Computed effects of side-chain swaps in a two-helix minibinder against a fungal SMP domain-containing protein

The target is an SMP domain-containing protein from Hypocreomycetidae, a group of fungi; the sequence used here may be one domain of it. The binder is a minibinder of 64 residues.

Target sequence: MERDIPQKDELQARAMEGRPITQSEASTIAANESDMTGRGPIKGGTAATAQSIHDRQQHFLEKAGDIARKPIDEITKKDAAEVQSAEEHL

Starting binder sequence: SLREELKDYSKAVVSADDKLENGKFVAPNPDGSVEPVDSEEEALSSLFAFIRKRRRVIVAFLNQ

The predicted pose of the binder on its target:
């Protein structure tokens, strides 16, 4: 019952600080939430928030990596805009 | 130079990504090298911070 599940606002604060929420943590939160409800995770709940943050963080890393793997002369303003957009959605 | 900073960015990010895919935790250095760290959280936090600091270099390079 008294599991150490972070609250939604705690997860959002971690994301704003640039701290990661890993897939393992998101999955653990989802499992704990499902145990508490006796059914699936709550729509719009803590587990959904953790998964959303992880997905957005992974998307940010993906866009940064796309640029890092390009020859310097092939990097475009669109590439820079995509990384900026991904960062703003964190 | 902006070009050299961008080369260091690419080296660090590719190295860090490759290490993470192999279950290794590293933090990027300004010169493009990486160094071991103790946890996935530490590795990812340092990589996020590094990318955020260097986005301005990418933008500056494209606008010169």
């Amino acid at each position: 019952m008294e599991r150490d599940i972070p609250q939604k606002d705690e997860l959002q604060a971690r994301a704003m600080e640039g701290r990661p929420i890993t897939q393992s943590e998101a999955s653990t939160i989802a499992a704990n939430e499902s145990d508490m409800t006796g059914r699936g995770p709550i729509k719009g709940g803590t587990a959904a928030t953790a998964q959303s943050i992880h997905d957005r963080q992974q998307h940010f890393l993906e866009k940064a990596g796309d640029i890092a793997r390009k020859p310097i002369d092939e990097i475009t303003k669109k590439d820079a805009a995509e990384v900026q957009s991904a960062e703003e959605h964190l | 130079s902006l070009r050299e900073e961008l080369k260091d960015y690419s080296k660090a990010v590719v190295s860090a990504d490759d290490k993470l895919e192999n279950g290794k935790f590293v933090a990027p250095n300004p010169d493009g090298s990486v160094e071991p760290v103790d946890s996935e959280e530490e590795a990812l936090s340092s990589l996020f911070a590094f990318i955020r600091k260097r986005r301005r270099v990418i933008v500056a390079f494209l606008n010169q």

Every structure and every binding outcome below is computed from models, not measured, so each effect is a prediction.

The site on the target is mostly helical. One part is nonpolar, with Phe60, Leu61, Ala64, Ile67, Ala68 and Ile72 running along a helix and Pro20 and Ile75 in nearby loops. Around it sit charged and polar residues: Arg19, Arg69, Asp73, Gln84 and Glu87. The binder covers this surface with two helices. In the starting model, helix 1 places Val13 and Val14 against target Ala68, while Asp17 and Asp18 form salt bridges with target Arg69. Helix 2 sets Leu44, Leu47, Phe48 and Ile51 against the nonpolar part, and Arg52 and Arg55 pair with target Glu87. The starting design is the first current lead, and each mutant is compared with the lead at that point.

The first mutant carries E41D, near the start of helix 2. It is predicted to bind more weakly, so the starting design remains the current lead. Glu41 forms a salt bridge with target Arg19 and rests against Pro20, and the shorter Asp41 does both as well. The local contacts therefore do not explain the loss. Away from the swap, Leu6 loses its contact with target Ile75, and Tyr9 loses its hydrogen bond to the backbone of Ala64 and its contact with Ala68.

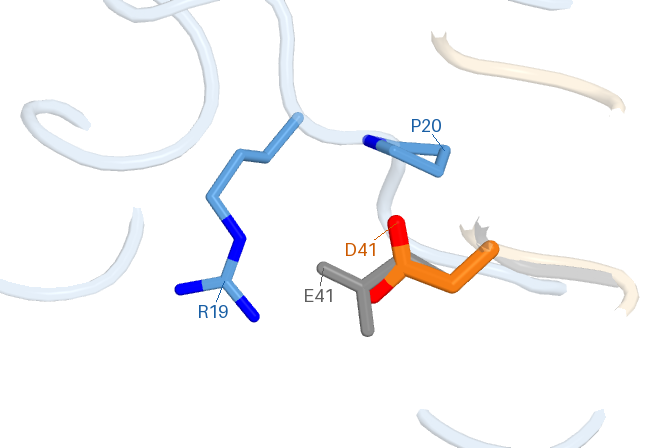
Close-up of E41D, with the old side chain in gray, the new one in orange, and target residues Arg19 and Pro20 in blue. Only one of the repeated predictions is pictured each time, with dashes for its possible hydrogen bonds; the text goes by what most predictions agree on, which may be fewer bonds.

F48H changes a helix 2 residue over the nonpolar part of the site. The modelled interaction gets weaker, and the current lead is unchanged. Phe48 touches target Pro20, Gln57, Phe60 and Leu61; His48 keeps all of these except Pro20. Histidine is more polar than phenylalanine, which probably suits these largely nonpolar neighbours less well. The same helix 1 contacts of Leu6 and Tyr9 disappear here too.

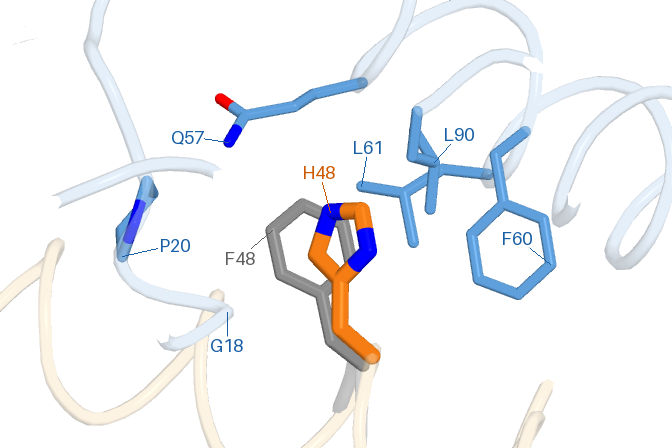
Close-up of F48H, with target residues Gly18, Pro20, Gln57, Phe60, Leu61 and Leu90.

The next mutant combines Y9F on helix 1 with R52E on helix 2. It is less likely to bind than the current lead, by the model, and is not carried forward. Tyr9 hydrogen-bonds to the backbone of target Ala64 and touches Ala68, whereas Phe9 holds no lasting contact. Arg52 lies against Phe60 and forms a salt bridge with Glu87; Glu52 instead puts a negative charge near that negative residue. Repulsion there is a likely contributor, but the two swaps are not separated.

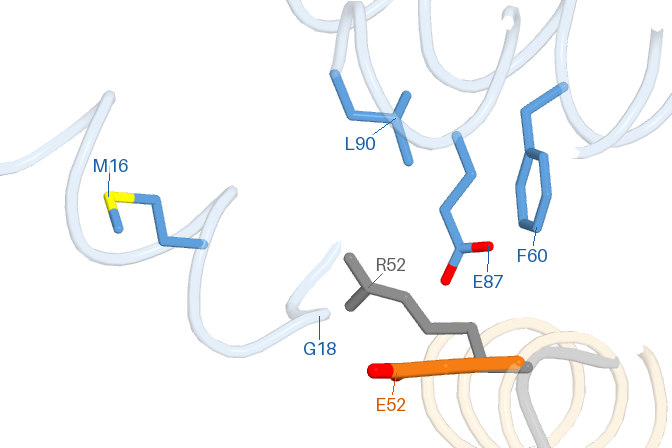
Close-up of R52E, with target residues Met16, Gly18, Phe60, Glu87 and Leu90.

R54F sits on helix 2, where Arg54 has no lasting contact with the target. This mutant is predicted to bind more tightly and becomes the current lead. Phe54 rests against target Ile67 and Ala68, and Ile51 gains a contact with Leu61. A large nonpolar ring plausibly suits this nonpolar surface better than a charged side chain. The gain comes even though Leu6 and Tyr9 lose the same contacts as in the E41D and F48H mutants, so those losses alone need not weaken the predicted binding.

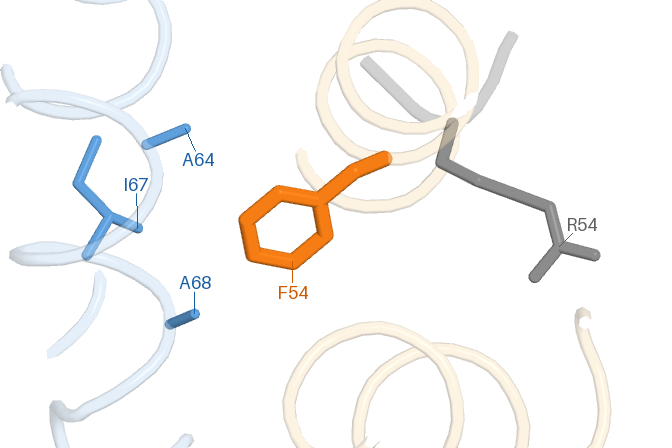
Close-up of R54F, with target residues Ala64, Ile67 and Ala68.

R55K and V59I are made together, one helical turn apart on helix 2. With both, the modelled interaction gets stronger, and this mutant is the new current lead. Arg55 touches target Val83 and Gln84 and forms a salt bridge with Glu87. Lys55 keeps all of that and adds a hydrogen bond to Gln84. Residue 59 only grazes Ala80, as valine or as isoleucine. The added hydrogen bond may help, but the pair was not split, so neither swap can claim the gain.

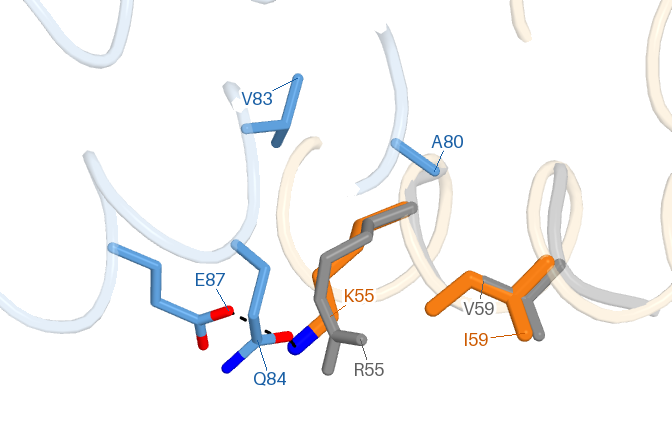
Close-up of R55K and V59I, with target residues Ala80, Val83, Gln84 and Glu87.

E41Q and R52L, both on helix 2, give a mutant that is predicted to bind more weakly, leaving the current lead in place. Gln41 trades the salt bridge with target Arg19 for a hydrogen bond to the backbone of Pro20. Leu52 regains contact with Phe60 but loses the salt bridge with Glu87. Each swap removes a charge that had an opposite partner, which may be the cost, though the share of each is unknown. New contacts from Ser45 to Pro20 and from Ile58 to Ile75 do not make up for it.

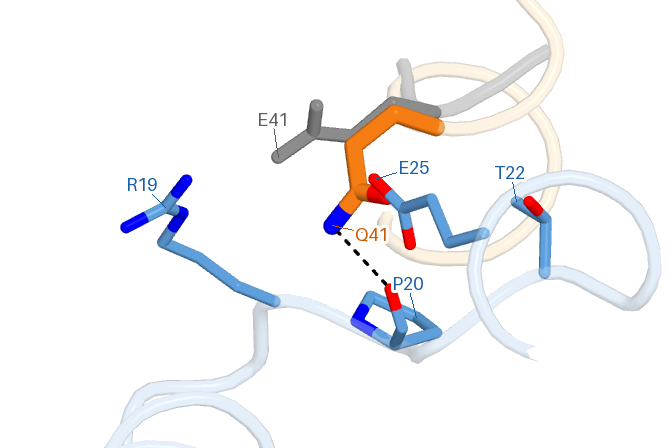
Close-up of E41Q, with target residues Arg19, Pro20, Thr22 and Glu25.

V13K is on helix 1, facing target Ala68. The modelled interaction gets much weaker, and the current lead stands. Val13 rests against Ala68, while Lys13 makes no lasting contact with the target. The likely reason is that a charged side chain replaces a compact nonpolar one at a nonpolar spot.

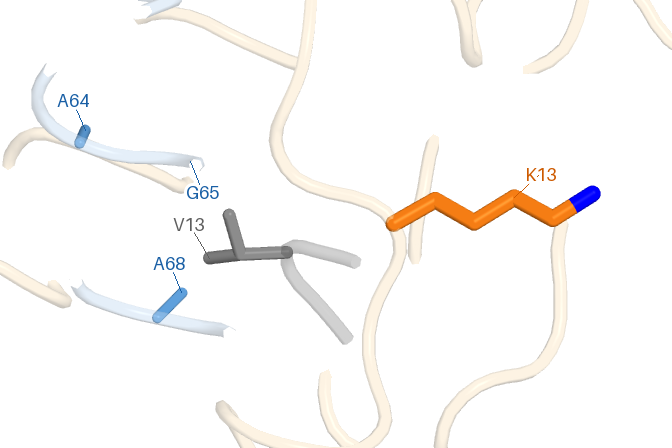
Close-up of V13K, with target residues Ala64, Gly65 and Ala68.

E41I returns to the start of helix 2. This mutant is predicted to bind about as tightly as the current lead, which is kept. Ile41 gives up the salt bridge with target Arg19, stays against Pro20 and reaches Thr22, while Ser45 also comes into contact with Pro20. The added contacts may offset the lost charge pair.

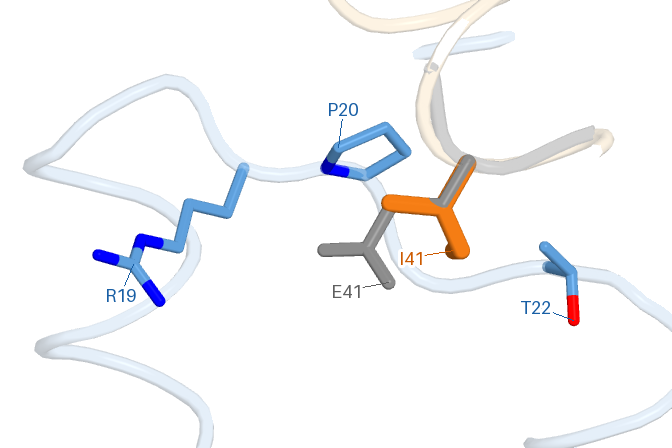
Close-up of E41I, with target residues Arg19, Pro20 and Thr22.

D18E lengthens an acidic side chain on helix 1. By the model, the mutant is as likely to bind as the current lead, which does not change. Asp18 forms a salt bridge with target Arg69, but Glu18 only grazes that residue. Asp17 still pairs with Arg69, which may be why losing the second salt bridge costs so little.

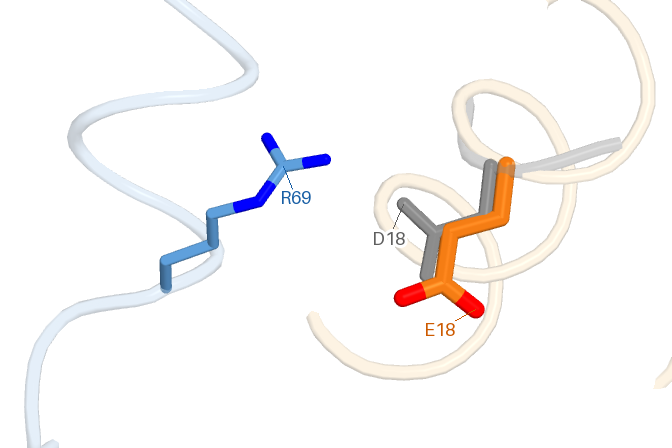
Close-up of D18E, with target residue Arg69.

N63Q lies near the end of helix 2. The modelled interaction is essentially unchanged, and the current lead is retained. Asn63 only skims target Lys77, and Gln63 has no lasting contact at all. With so little contact to begin with, a small effect is unsurprising. Ile58 gains a contact with Ala80.

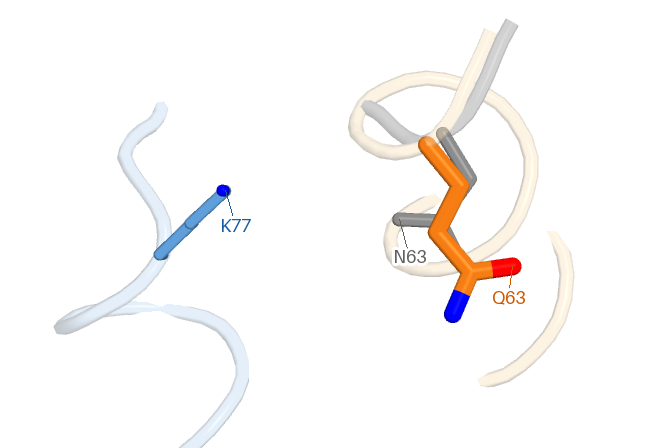
Close-up of N63Q, with target residue Lys77.

K7E reverses a charge on helix 1. This mutant, too, is predicted to bind about as well as the current lead, and it is not adopted. Both Lys7 and Glu7 lie against target Ile72. Since that neighbour is nonpolar, the sign of the charge probably matters little here.

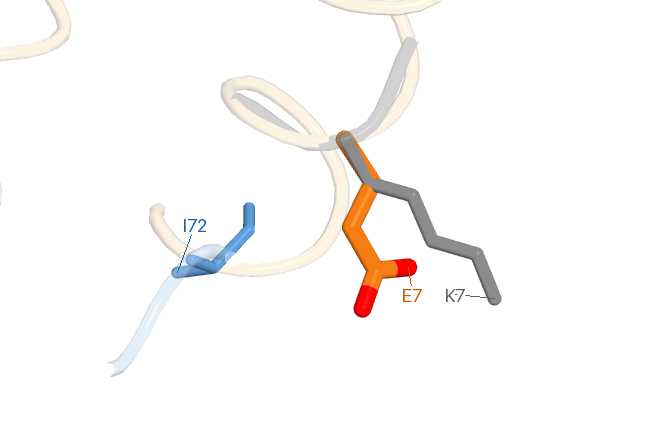
Close-up of K7E, with target residue Ile72.

F48I revisits the helix 2 position tried earlier as histidine. No clear change in predicted binding follows, and the current lead stays. Ile48 keeps target Gln57 and Phe60 but loses Pro20 and Leu61. Nearby, Leu44 picks up Thr22 and Leu61, and Glu40 gains a hydrogen bond to Ser24. Isoleucine is nonpolar like phenylalanine, which may be why it is tolerated where histidine is not; an aromatic ring does not seem essential.

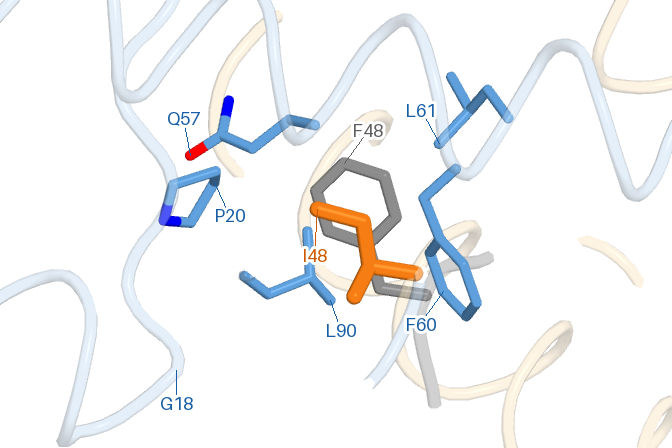
Close-up of F48I, with target residues Gly18, Pro20, Gln57, Phe60, Leu61 and Leu90.

D18V and N63Q are combined, one on each helix. The mutant is neither more nor less likely to bind than the current lead, by the model, so the lead is unchanged. Val18 loses the salt bridge with target Arg69, and Gln63 again lacks a lasting contact. Phe61 also loses Ile72, while Ile58 gains Ala80. As with D18E, the remaining pairing of Asp17 with Arg69 may cushion the loss.

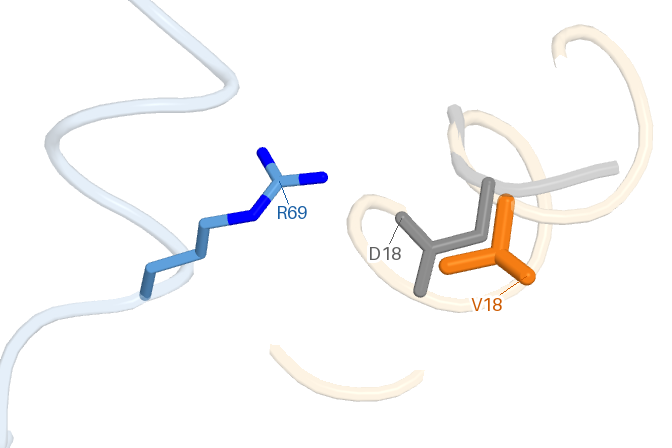
Close-up of D18V, with target residue Arg69.

E40K reverses a charge near the start of helix 2. The mutant is predicted to bind more tightly and takes over as the current lead. Glu40 rests against target Thr22, yet Lys40 has no lasting contact of its own. The one gain is nearby, where the Ser45 side chain forms a hydrogen bond to the backbone of Gly18. That bond may contribute, but the contacts do not fully explain the improvement.

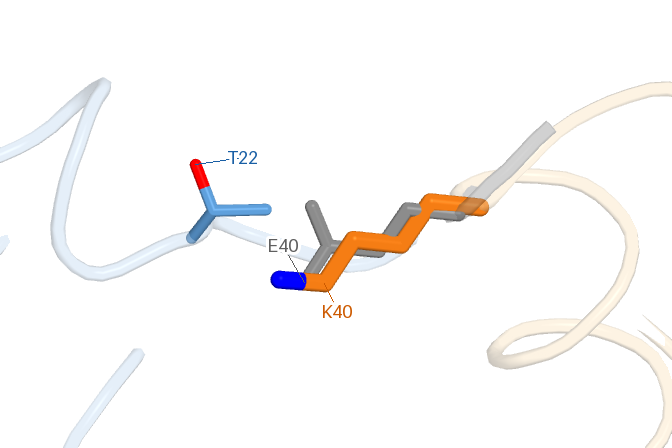
Close-up of E40K, with target residue Thr22.

F54Y and K55F change two neighbours on helix 2. Together they make the modelled interaction much weaker, and the current lead is kept. Phe54 touches target Ala64, Ile67 and Ala68; Tyr54 keeps only Ala68, adding a hydrogen bond to its backbone. Phe55 still meets Val83 and Gln84 and gains Ala80, but it loses the hydrogen bond to Gln84 and the salt bridge with Glu87. The missing positive charge is a likely factor, although this mutant cannot divide the loss between the two swaps.

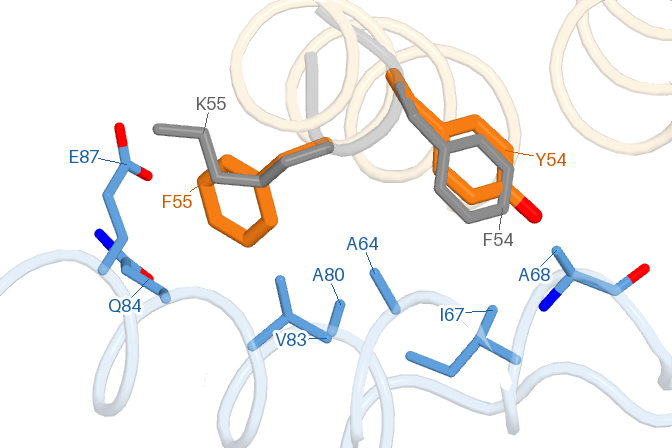
Close-up of F54Y and K55F, with target residues Ala64, Ile67, Ala68, Ala80, Val83, Gln84 and Glu87.

K55Y tests position 55 without a change at 54. This mutant is far less likely to bind than the current lead, by the model, and the lead stands. Tyr55 still touches target Val83, Gln84 and Glu87, and it hydrogen-bonds to Glu87. What it lacks is the positive charge that Lys55 sets against Glu87, which probably accounts for much of the loss. Replacing Lys55 can thus be very costly by itself, while the effect of F54Y remains open.

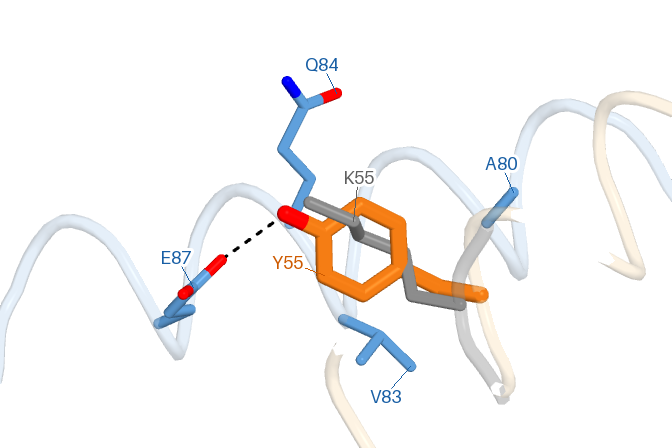
Close-up of K55Y, with target residues Ala80, Val83, Gln84 and Glu87.

D17L replaces the other acidic residue that faces target Arg69 from helix 1. Predicted binding stays level, and so does the current lead. Leu17 gives up the salt bridge but comes to rest against Leu61, which Phe48 now touches as well. These nonpolar contacts, with Asp18 still paired to Arg69, may balance the loss.

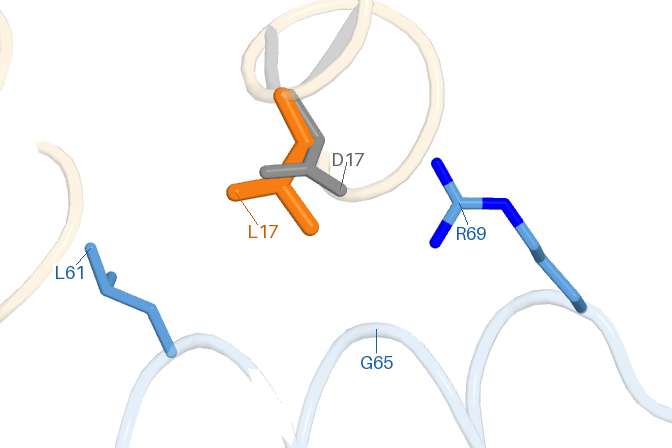
Close-up of D17L, with target residues Leu61, Gly65 and Arg69.

L62F enlarges a nonpolar side chain near the end of helix 2. The mutant is predicted to bind more weakly, and the current lead is not replaced. Leu62 touches target Thr76 and Lys77; Phe62 keeps both and adds Ile75. Meanwhile Phe61 loses Ile72 and Lys55 no longer lies against Glu87. The bulkier ring may disturb its neighbours, but the contacts leave this uncertain.

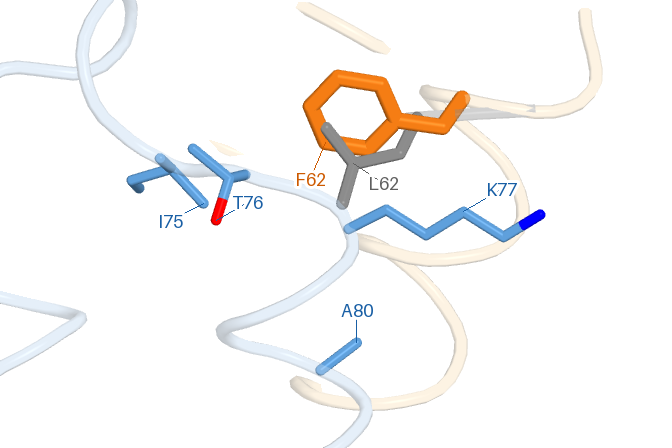
Close-up of L62F, with target residues Ile75, Thr76, Lys77 and Ala80.

D17Q keeps a polar side chain at position 17 but removes its charge. The modelled interaction is about as strong as before, and the current lead holds. Gln17 replaces the salt bridge with hydrogen bonds to target Arg69 and to the backbone of Leu61. Those polar contacts may compensate for the lost charge.

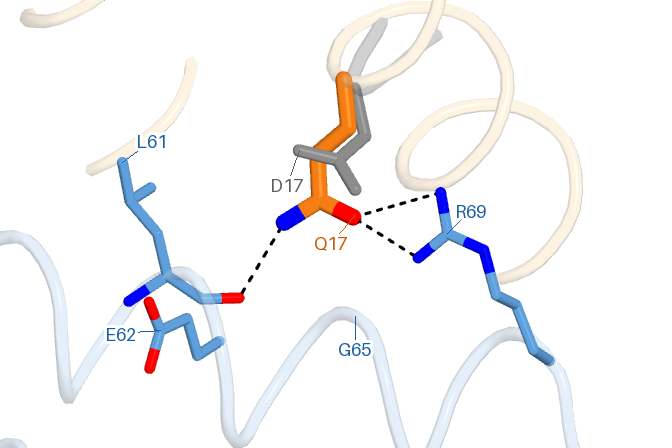
Close-up of D17Q, with target residues Leu61, Glu62, Gly65 and Arg69.

The best design overall is therefore the E40K mutant, which also carries R54F, R55K and V59I. It is predicted to bind far more tightly than the starting design.

Final binder sequence: SLREELKDYSKAVVSADDKLENGKFVAPNPDGSVEPVDSKEEALSSLFAFIRKFKRVIIAFLNQ

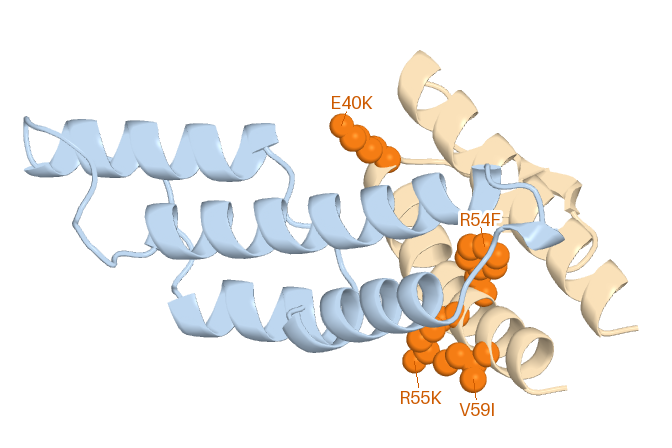
The whole final complex, with the target in pale blue, the binder in pale orange, and the side chains that differ from the start as orange spheres.

For this target, the predictions favor a binder whose second helix joins a nonpolar face to a well-placed positive charge. Position 54 favors phenylalanine over arginine, beside target Ala64, Ile67 and Ala68; tyrosine there was tried only alongside a harmful change. Position 55 needs a positive side chain facing Glu87 and Gln84. Lysine serves well, though its edge over arginine is unproven because V59I came with it, and an aromatic residue there is best avoided. Position 48 should stay nonpolar, as phenylalanine or isoleucine but not histidine, and position 62 favors leucine over phenylalanine. On helix 1, position 13 wants a compact nonpolar residue against Ala68 and should not be lysine.

Other positions allow more freedom. Single swaps at 7, 17, 18 and 63 change little, so one acidic residue facing Arg69 appears to be enough; losing both was not tried. Position 41 accepts glutamate or isoleucine, but aspartate is predicted to be weaker for no clear reason. Position 52 probably benefits from a positive charge near Glu87, although both of its swaps came with another change. Lysine is favored over glutamate at position 40, for reasons the contacts only partly show. Leu44, Leu47 and Ile51 also line the nonpolar part of the site, but they were never changed, so their importance is inferred from the model alone.